Scientist: The target is a phytochrome sensor protein from Endozoicomonas, and the binder is a nanobody.

Target sequence: MTDSATPESSAAIPTLSSDESDKKPLDELTSAEVAEYLQQNPDFFMGQDDLLMSLSLPHQRGSAISLYERQLMLLRERNDELKQRLNRLISVAHDNDRLFDSSRRLVLALIESRDLEQVTETLRDGLENDFGVEFHALILFNKEPVESPVRTENPDIANSVLGELLVNLNGGQKVVCGRLAEKELEFLFPNDHPNIGSVALSPLNFPDSVGVVALGSRDENHFRASMGNLFLGYLSDVLCRVLSRFI

Starting nanobody: QVQLVESGGGLVQPGGSLRLSCAASEFDFDDYIMNWVRQPPGKGLEWVSGYIDPGGGTTYADSVEGRFTIIRDNDKKMVYLQMTSLKTEDTAVYYCARENAASAFFGLGELEVEGQGTQVTVSS

How does this design sit on the target?

Colleague: The structures and the effect of every mutation are computed predictions, not measurements. Numbering runs sequentially along each chain, with no antibody scheme.

The binder's CDR3 loop rests Phe105 against target Leu230 and Phe231, and Phe106 among target Leu99, Phe100, Phe131 and Phe231. Binder Glu99 forms a salt bridge with target Arg224, while binder Leu45, Trp47, Ile52 and Thr59 line the target loop from Asn221 to Met227.

Scientist: With that as the baseline, does mutating the binder with I33M+E99R reduce binding to the target?

Colleague: Yes, it reduces predicted binding. In the baseline, binder Ile33 touches target Met227 and binder Glu99 pairs with target Arg224; the mutant cannot be placed reliably. Facing one arginine with another is a plausible cause, but the two mutations aren't separated.

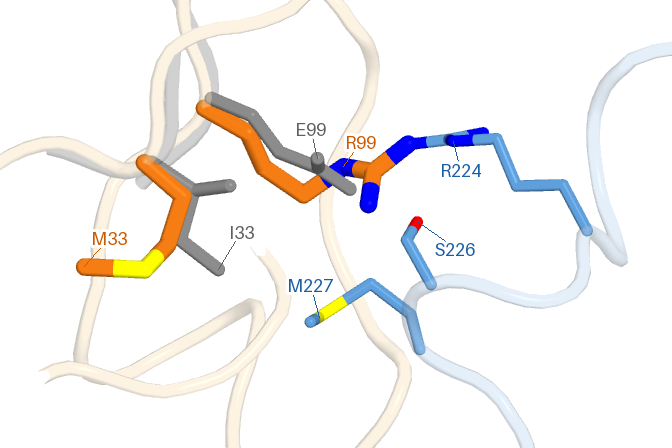
I33M+E99R laid onto the baseline pose near target Arg224, Ser226 and Met227, with old side chains gray, new ones orange and target residues blue. Dashes in these pictures mark polar contacts in a single prediction; the text follows the consensus of the predictions, so the two can differ.

Scientist: Is F105M something I'd regret ordering, binding-wise?

Colleague: Probably; modelled binding gets worse. Binder Phe105 lies against target Leu230 and Phe231 and shares a backbone hydrogen bond with the latter. With methionine, the docking becomes uncertain. It is hydrophobic too, but a flexible chain may be a poor substitute for a flat ring.

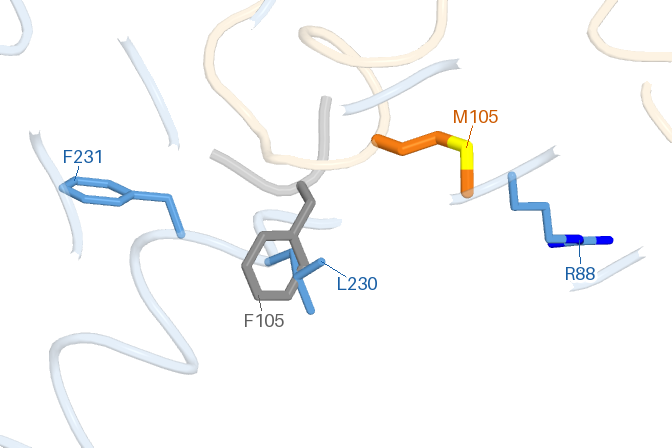
F105M with target Arg88, Leu230 and Phe231.

Scientist: Briefly: A102I+F105Y and binding?

Colleague: The pair is predicted to improve it, and becomes the baseline. Binder Ile102 keeps alanine's contact with target Asn96 and also reaches target Phe100. Binder Tyr105 retains the ring's contacts and the backbone hydrogen bond, and adds target Asn229, although binder Ala104 loses target Met227. Both larger side chains seem to cover more surface, so either could contribute.

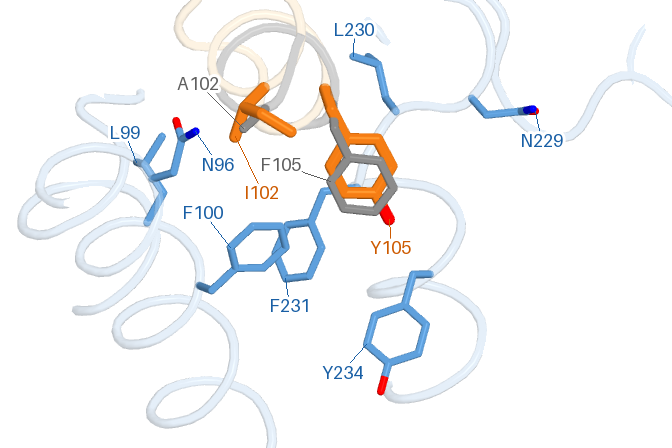
A102I+F105Y with target Asn96, Phe100, Asn229, Leu230 and Phe231.

Scientist: Does T59Y+Y105I reduce binding?

Colleague: Yes, sharply, in the prediction. Baseline Thr59 sits against target Ala225 and Ser226, and baseline Tyr105 spans target Asn229 to Phe231. The mutant has no dependable binding mode. A bulky tyrosine might crowd the first site, or branched isoleucine might fit the second badly.

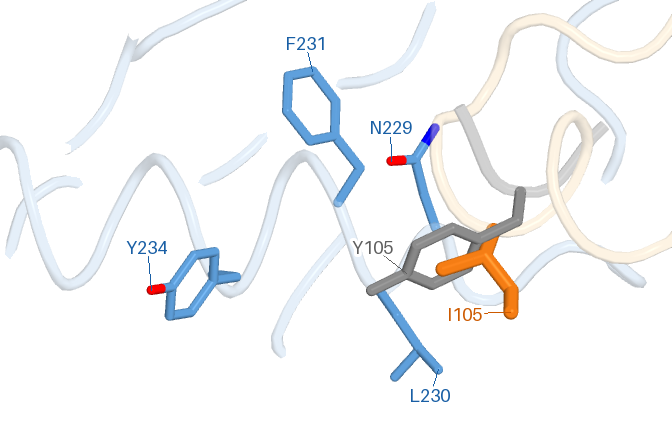
Y105I with target Asn229, Leu230, Phe231 and Tyr234.

Scientist: Would I regret ordering G50L+S103W?

Colleague: Probably; expected binding gets much worse. Binder Gly50 only grazes target Ser226, as binder Ser103 does target Leu99. Both replacements add considerable bulk, perhaps more than there is room for, but the mutant's placement is too uncertain to show a particular clash.

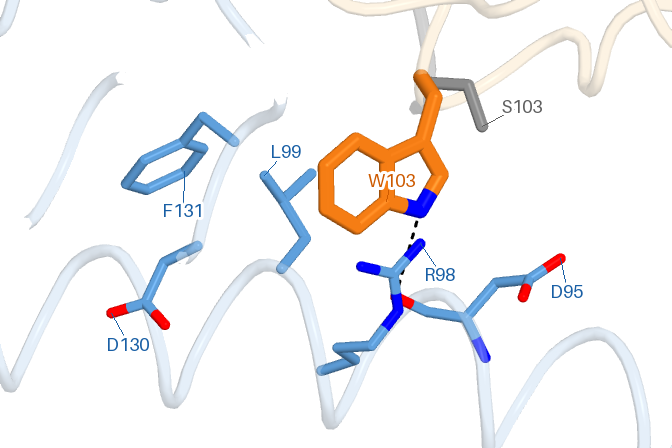
S103W with target Asp95, Arg98, Leu99, Asp130 and Phe131.

Scientist: In short, Y105E and binding?

Colleague: It severely impairs predicted binding. The binder gives up the ring that lies along target Asn229, Leu230 and Phe231, and no convincing complex emerges. Burying a negative charge beside leucine and phenylalanine is likely to be costly, because glutamate must shed water with little in return.

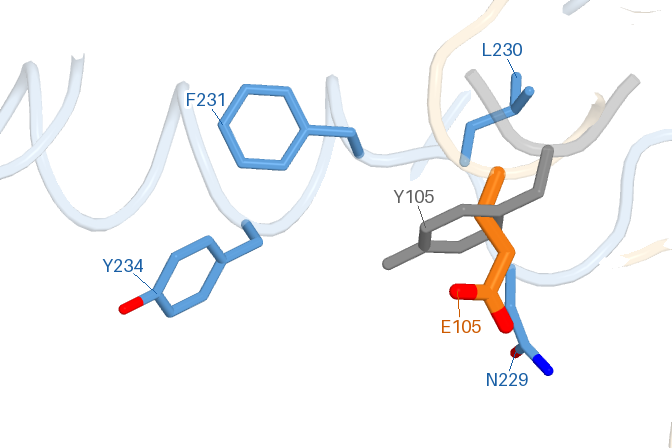
Y105E with target Asn229, Leu230, Phe231 and Tyr234.

Scientist: Does T59K weaken binding?

Colleague: Yes, it weakens computed binding. Binder Thr59 touches target Ala225 and Ser226, whereas lysine keeps only the serine. Binder Tyr105 also loses target Asn229. A short, uncharged side chain may sit more easily against these small loop residues.

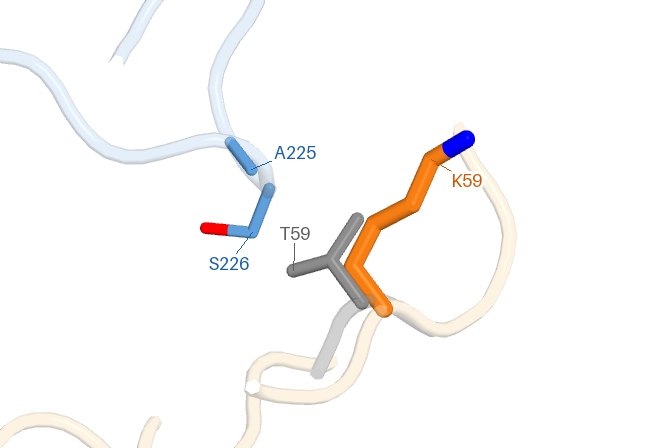
T59K with target Ala225 and Ser226.

Scientist: Is Y105N an order I'd regret?

Colleague: Probably; predicted binding falls. Binder Asn105 makes backbone hydrogen bonds with target Leu230 and Phe231 and still leans on the leucine, but tyrosine's packing against target Asn229 and Phe231 is gone. Binder Ile102 loses target Phe100, and binder Phe106 loses target Phe131.

There are gains: binder Glu99 settles against target Arg224 and hydrogen-bonds to target Ser226, and binder Ala104 regains target Met227. Apparently these don't repay the lost packing against aromatic rings.

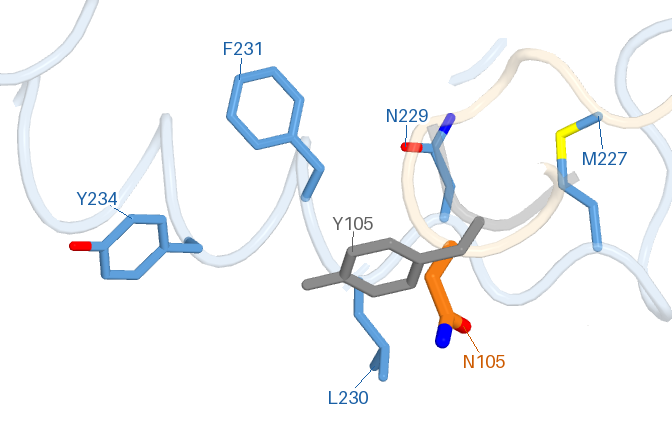
Y105N with target Met227, Asn229, Leu230, Phe231 and Tyr234.

Scientist: Briefly: S103F and binding?

Colleague: It impairs it, as modelled. Binder Ser103 hardly reaches target Leu99, while phenylalanine presses against both target Asp95 and Leu99. The added contact doesn't explain the decline, though covering a charged aspartate with a nonpolar ring could carry a cost.

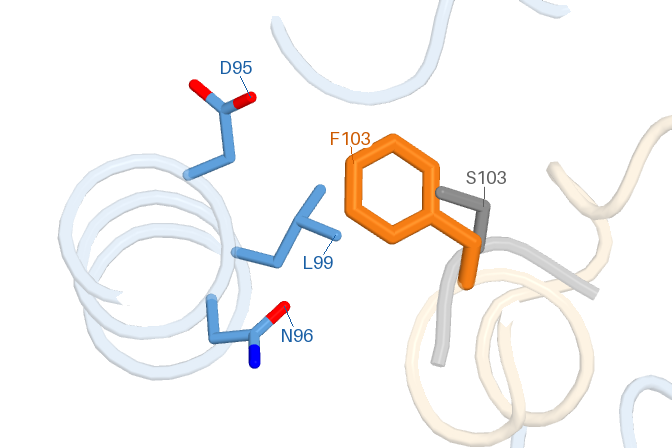
S103F with target Asp95, Asn96 and Leu99.

Scientist: Does G50S+N100Y reduce binding?

Colleague: Yes, the predicted drop is large. Binder Ser50 skims target Ser226 just as glycine does. Binder Asn100 only brushes target Val92 and Asn96, whereas tyrosine lies against both and hydrogen-bonds to the latter. Elsewhere, binder Tyr105 loses target Asn229. These contacts don't account for so large a drop, and neither mutation can be blamed alone.

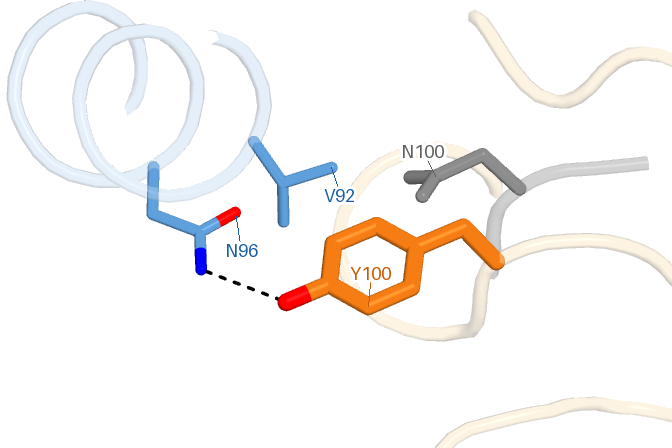
N100Y with target Val92 and Asn96.

Scientist: Is S103R something I'd regret ordering?

Colleague: No, it improves predicted binding, and joins A102I+F105Y in the baseline. In place of serine's faint contact with target Leu99, binder Arg103 lies close to target Arg98. Like charges ordinarily repel, so the contacts leave this gain unexplained.

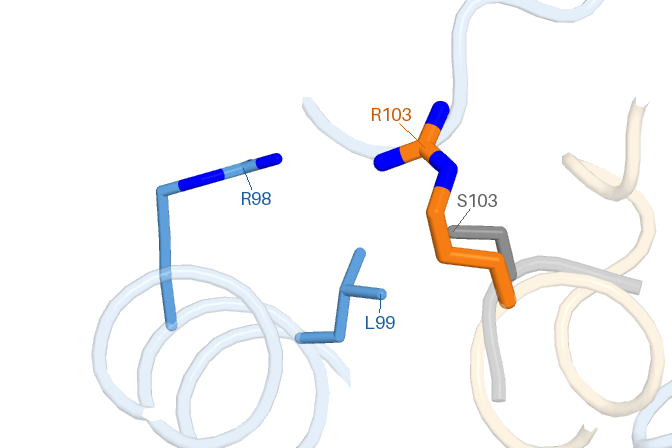
S103R with target Arg98 and Leu99.

Scientist: D28V and binding?

Colleague: No appreciable effect is predicted, so the baseline keeps Asp28. That aspartate forms a salt bridge with target Arg85, while valine merely grazes target Leu89. The bridge seems dispensable, perhaps because binder Glu26 also pairs with that arginine.

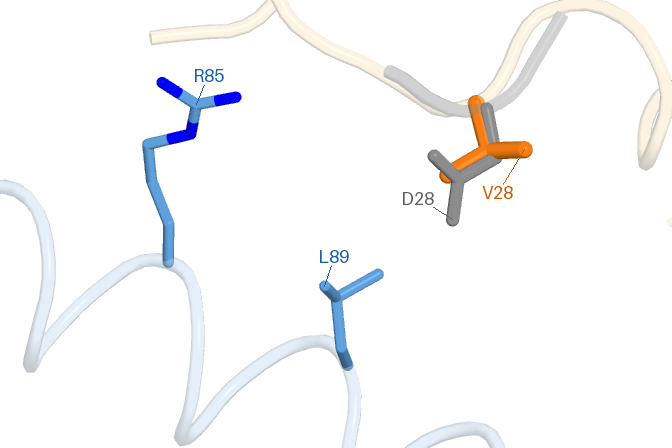
D28V with target Arg85 and Leu89.

Scientist: Does E26G+Y105F reduce binding?

Colleague: Yes, it is expected to. Glycine removes the salt bridge from binder Glu26 to target Arg85 and makes no lasting contact of its own. Binder Phe105 keeps target Leu230, Phe231 and the backbone hydrogen bond, but lacks tyrosine's contact with target Asn229. Either loss could matter, as could glycine's extra flexibility.

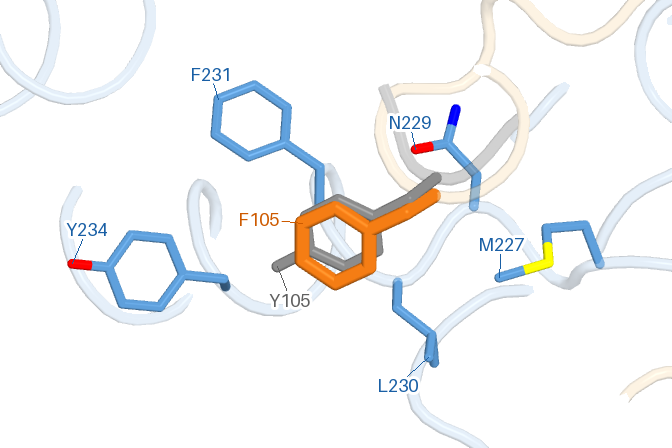
Y105F with target Met227, Asn229, Leu230, Phe231 and Tyr234.

Scientist: Would I regret ordering R103A+Y105F?

Colleague: Probably; computed binding gets worse. Binder Ala103 trades arginine's proximity to target Arg98 for a light touch on target Leu99, and binder Phe105 again misses target Asn229. Both mutants that remove just the hydroxyl from Tyr105 fare worse, which suggests it helps, but each carries a second mutation.

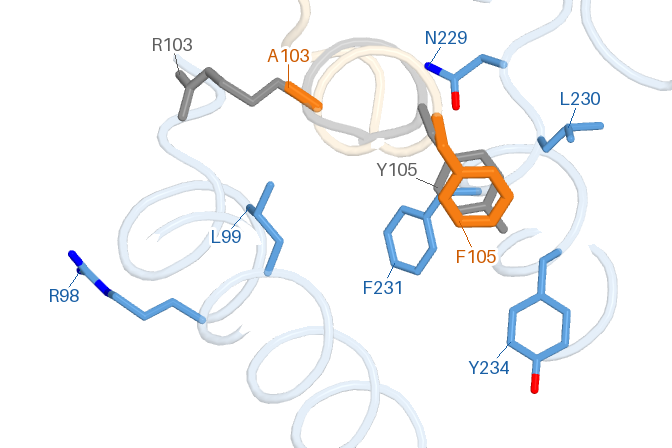
R103A+Y105F with target Arg98, Leu99, Asn229, Leu230 and Phe231.

Scientist: Briefly: E26V and binding?

Colleague: Essentially no predicted effect, and the baseline keeps Glu26. Valine gives up the salt bridge to target Arg85 without finding a stable partner, and binder Trp47 loses target Ala225. Since that bridge appears expendable, the decline with E26G+Y105F more likely comes from glycine itself or from the missing hydroxyl.

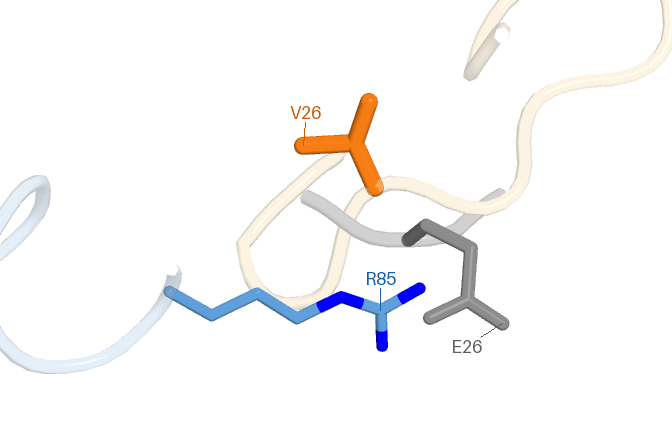
E26V with target Arg85.

Scientist: Does I33H reduce binding to the target?

Colleague: No, it increases modelled binding, and is carried into the baseline. Binder Ile33 touches target Met227 in the starting design, but by this stage it has no consistent target contact, and neither does histidine. An effect on the binder's own loops is conceivable, but the contacts offer no explanation.

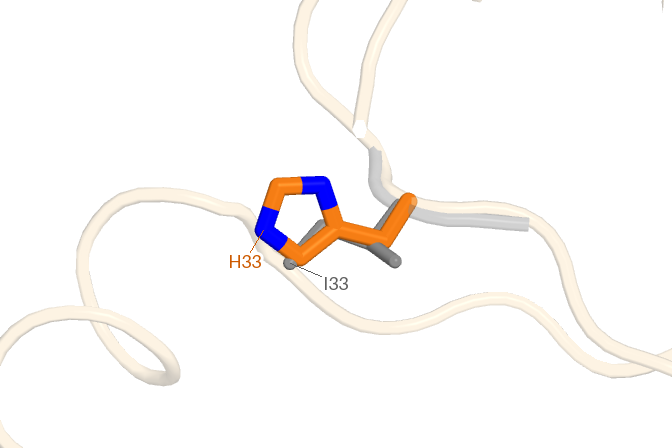
I33H, with no target residue near enough to be drawn.

Scientist: On this baseline, is Y105N something I'd regret ordering?

Colleague: Probably; predicted binding gets much worse. Binder Asn105 again touches target Leu230 and makes backbone hydrogen bonds with it and target Phe231, while losing tyrosine's packing against target Asn229 and Phe231. Backbone bonds alone seem unable to replace the ring. The penalty is larger than before, so a mutation's cost can depend on the surrounding design.

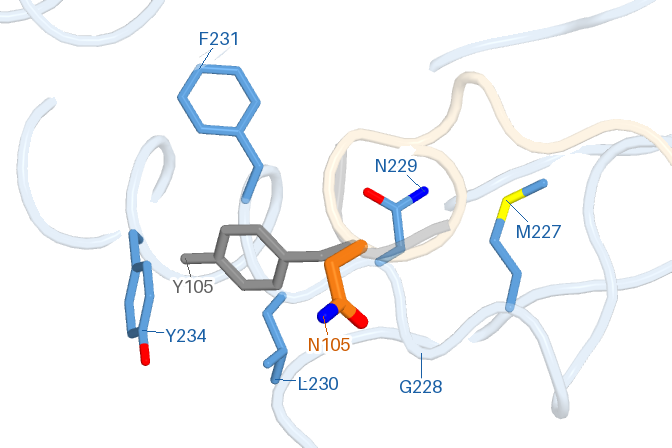
Y105N with target Met227, Gly228, Asn229, Leu230, Phe231 and Tyr234.

Scientist: Which design comes out best overall?

Colleague: The one carrying I33H+A102I+S103R+F105Y, which is predicted to bind far better than the start and has a confidently modelled interface.

Its sequence: QVQLVESGGGLVQPGGSLRLSCAASEFDFDDYHMNWVRQPPGKGLEWVSGYIDPGGGTTYADSVEGRFTIIRDNDKKMVYLQMTSLKTEDTAVYYCARENAIRAYFGLGELEVEGQGTQVTVSS

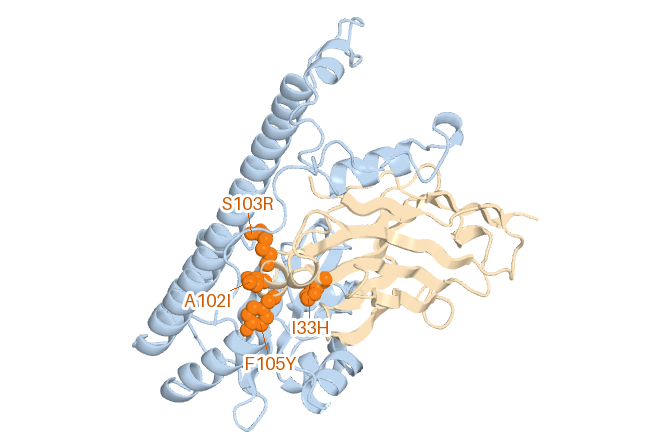
The whole final complex, with the target pale blue, the binder pale orange and the side chains changed by I33H+A102I+S103R+F105Y as orange spheres.

Scientist: So what does this target want from a binder?

Colleague: The predictions favor an aromatic, largely hydrophobic CDR3 surface. The clearest case is binder position 105, where tyrosine covers target Asn229, Leu230 and Phe231 while its backbone bonds to the last of these. Beside it, binder Phe106 meets target Leu99, Phe100, Ser103, Phe131 and Phe231, and binder Leu108 touches target Phe131, though neither is varied here. Binder Ile102 reaches target Asn96 and Phe100, with a benefit seen only together with F105Y.

Along the target loop, the favored design pairs binder Glu99 with target Arg224, which binder Trp47 and Leu111 also flank. Binder Ile52 and compact Thr59 rest on target Ser226, and backbone hydrogen bonds link binder Leu45 and Trp47 to target Asn221, and binder Gly107 to target His222. Arginine at binder position 103 and histidine at 33 are favored for reasons the contacts don't reveal, while either salt bridge to target Arg85 can be given up singly for valine at little predicted cost.

On the binder, the predictions argue against methionine, asparagine or glutamate at 105, lysine at 59 and phenylalanine at 103. They also suggest caution about reversing the charge at 99 or enlarging positions 50 and 100, although that evidence comes only from paired mutations.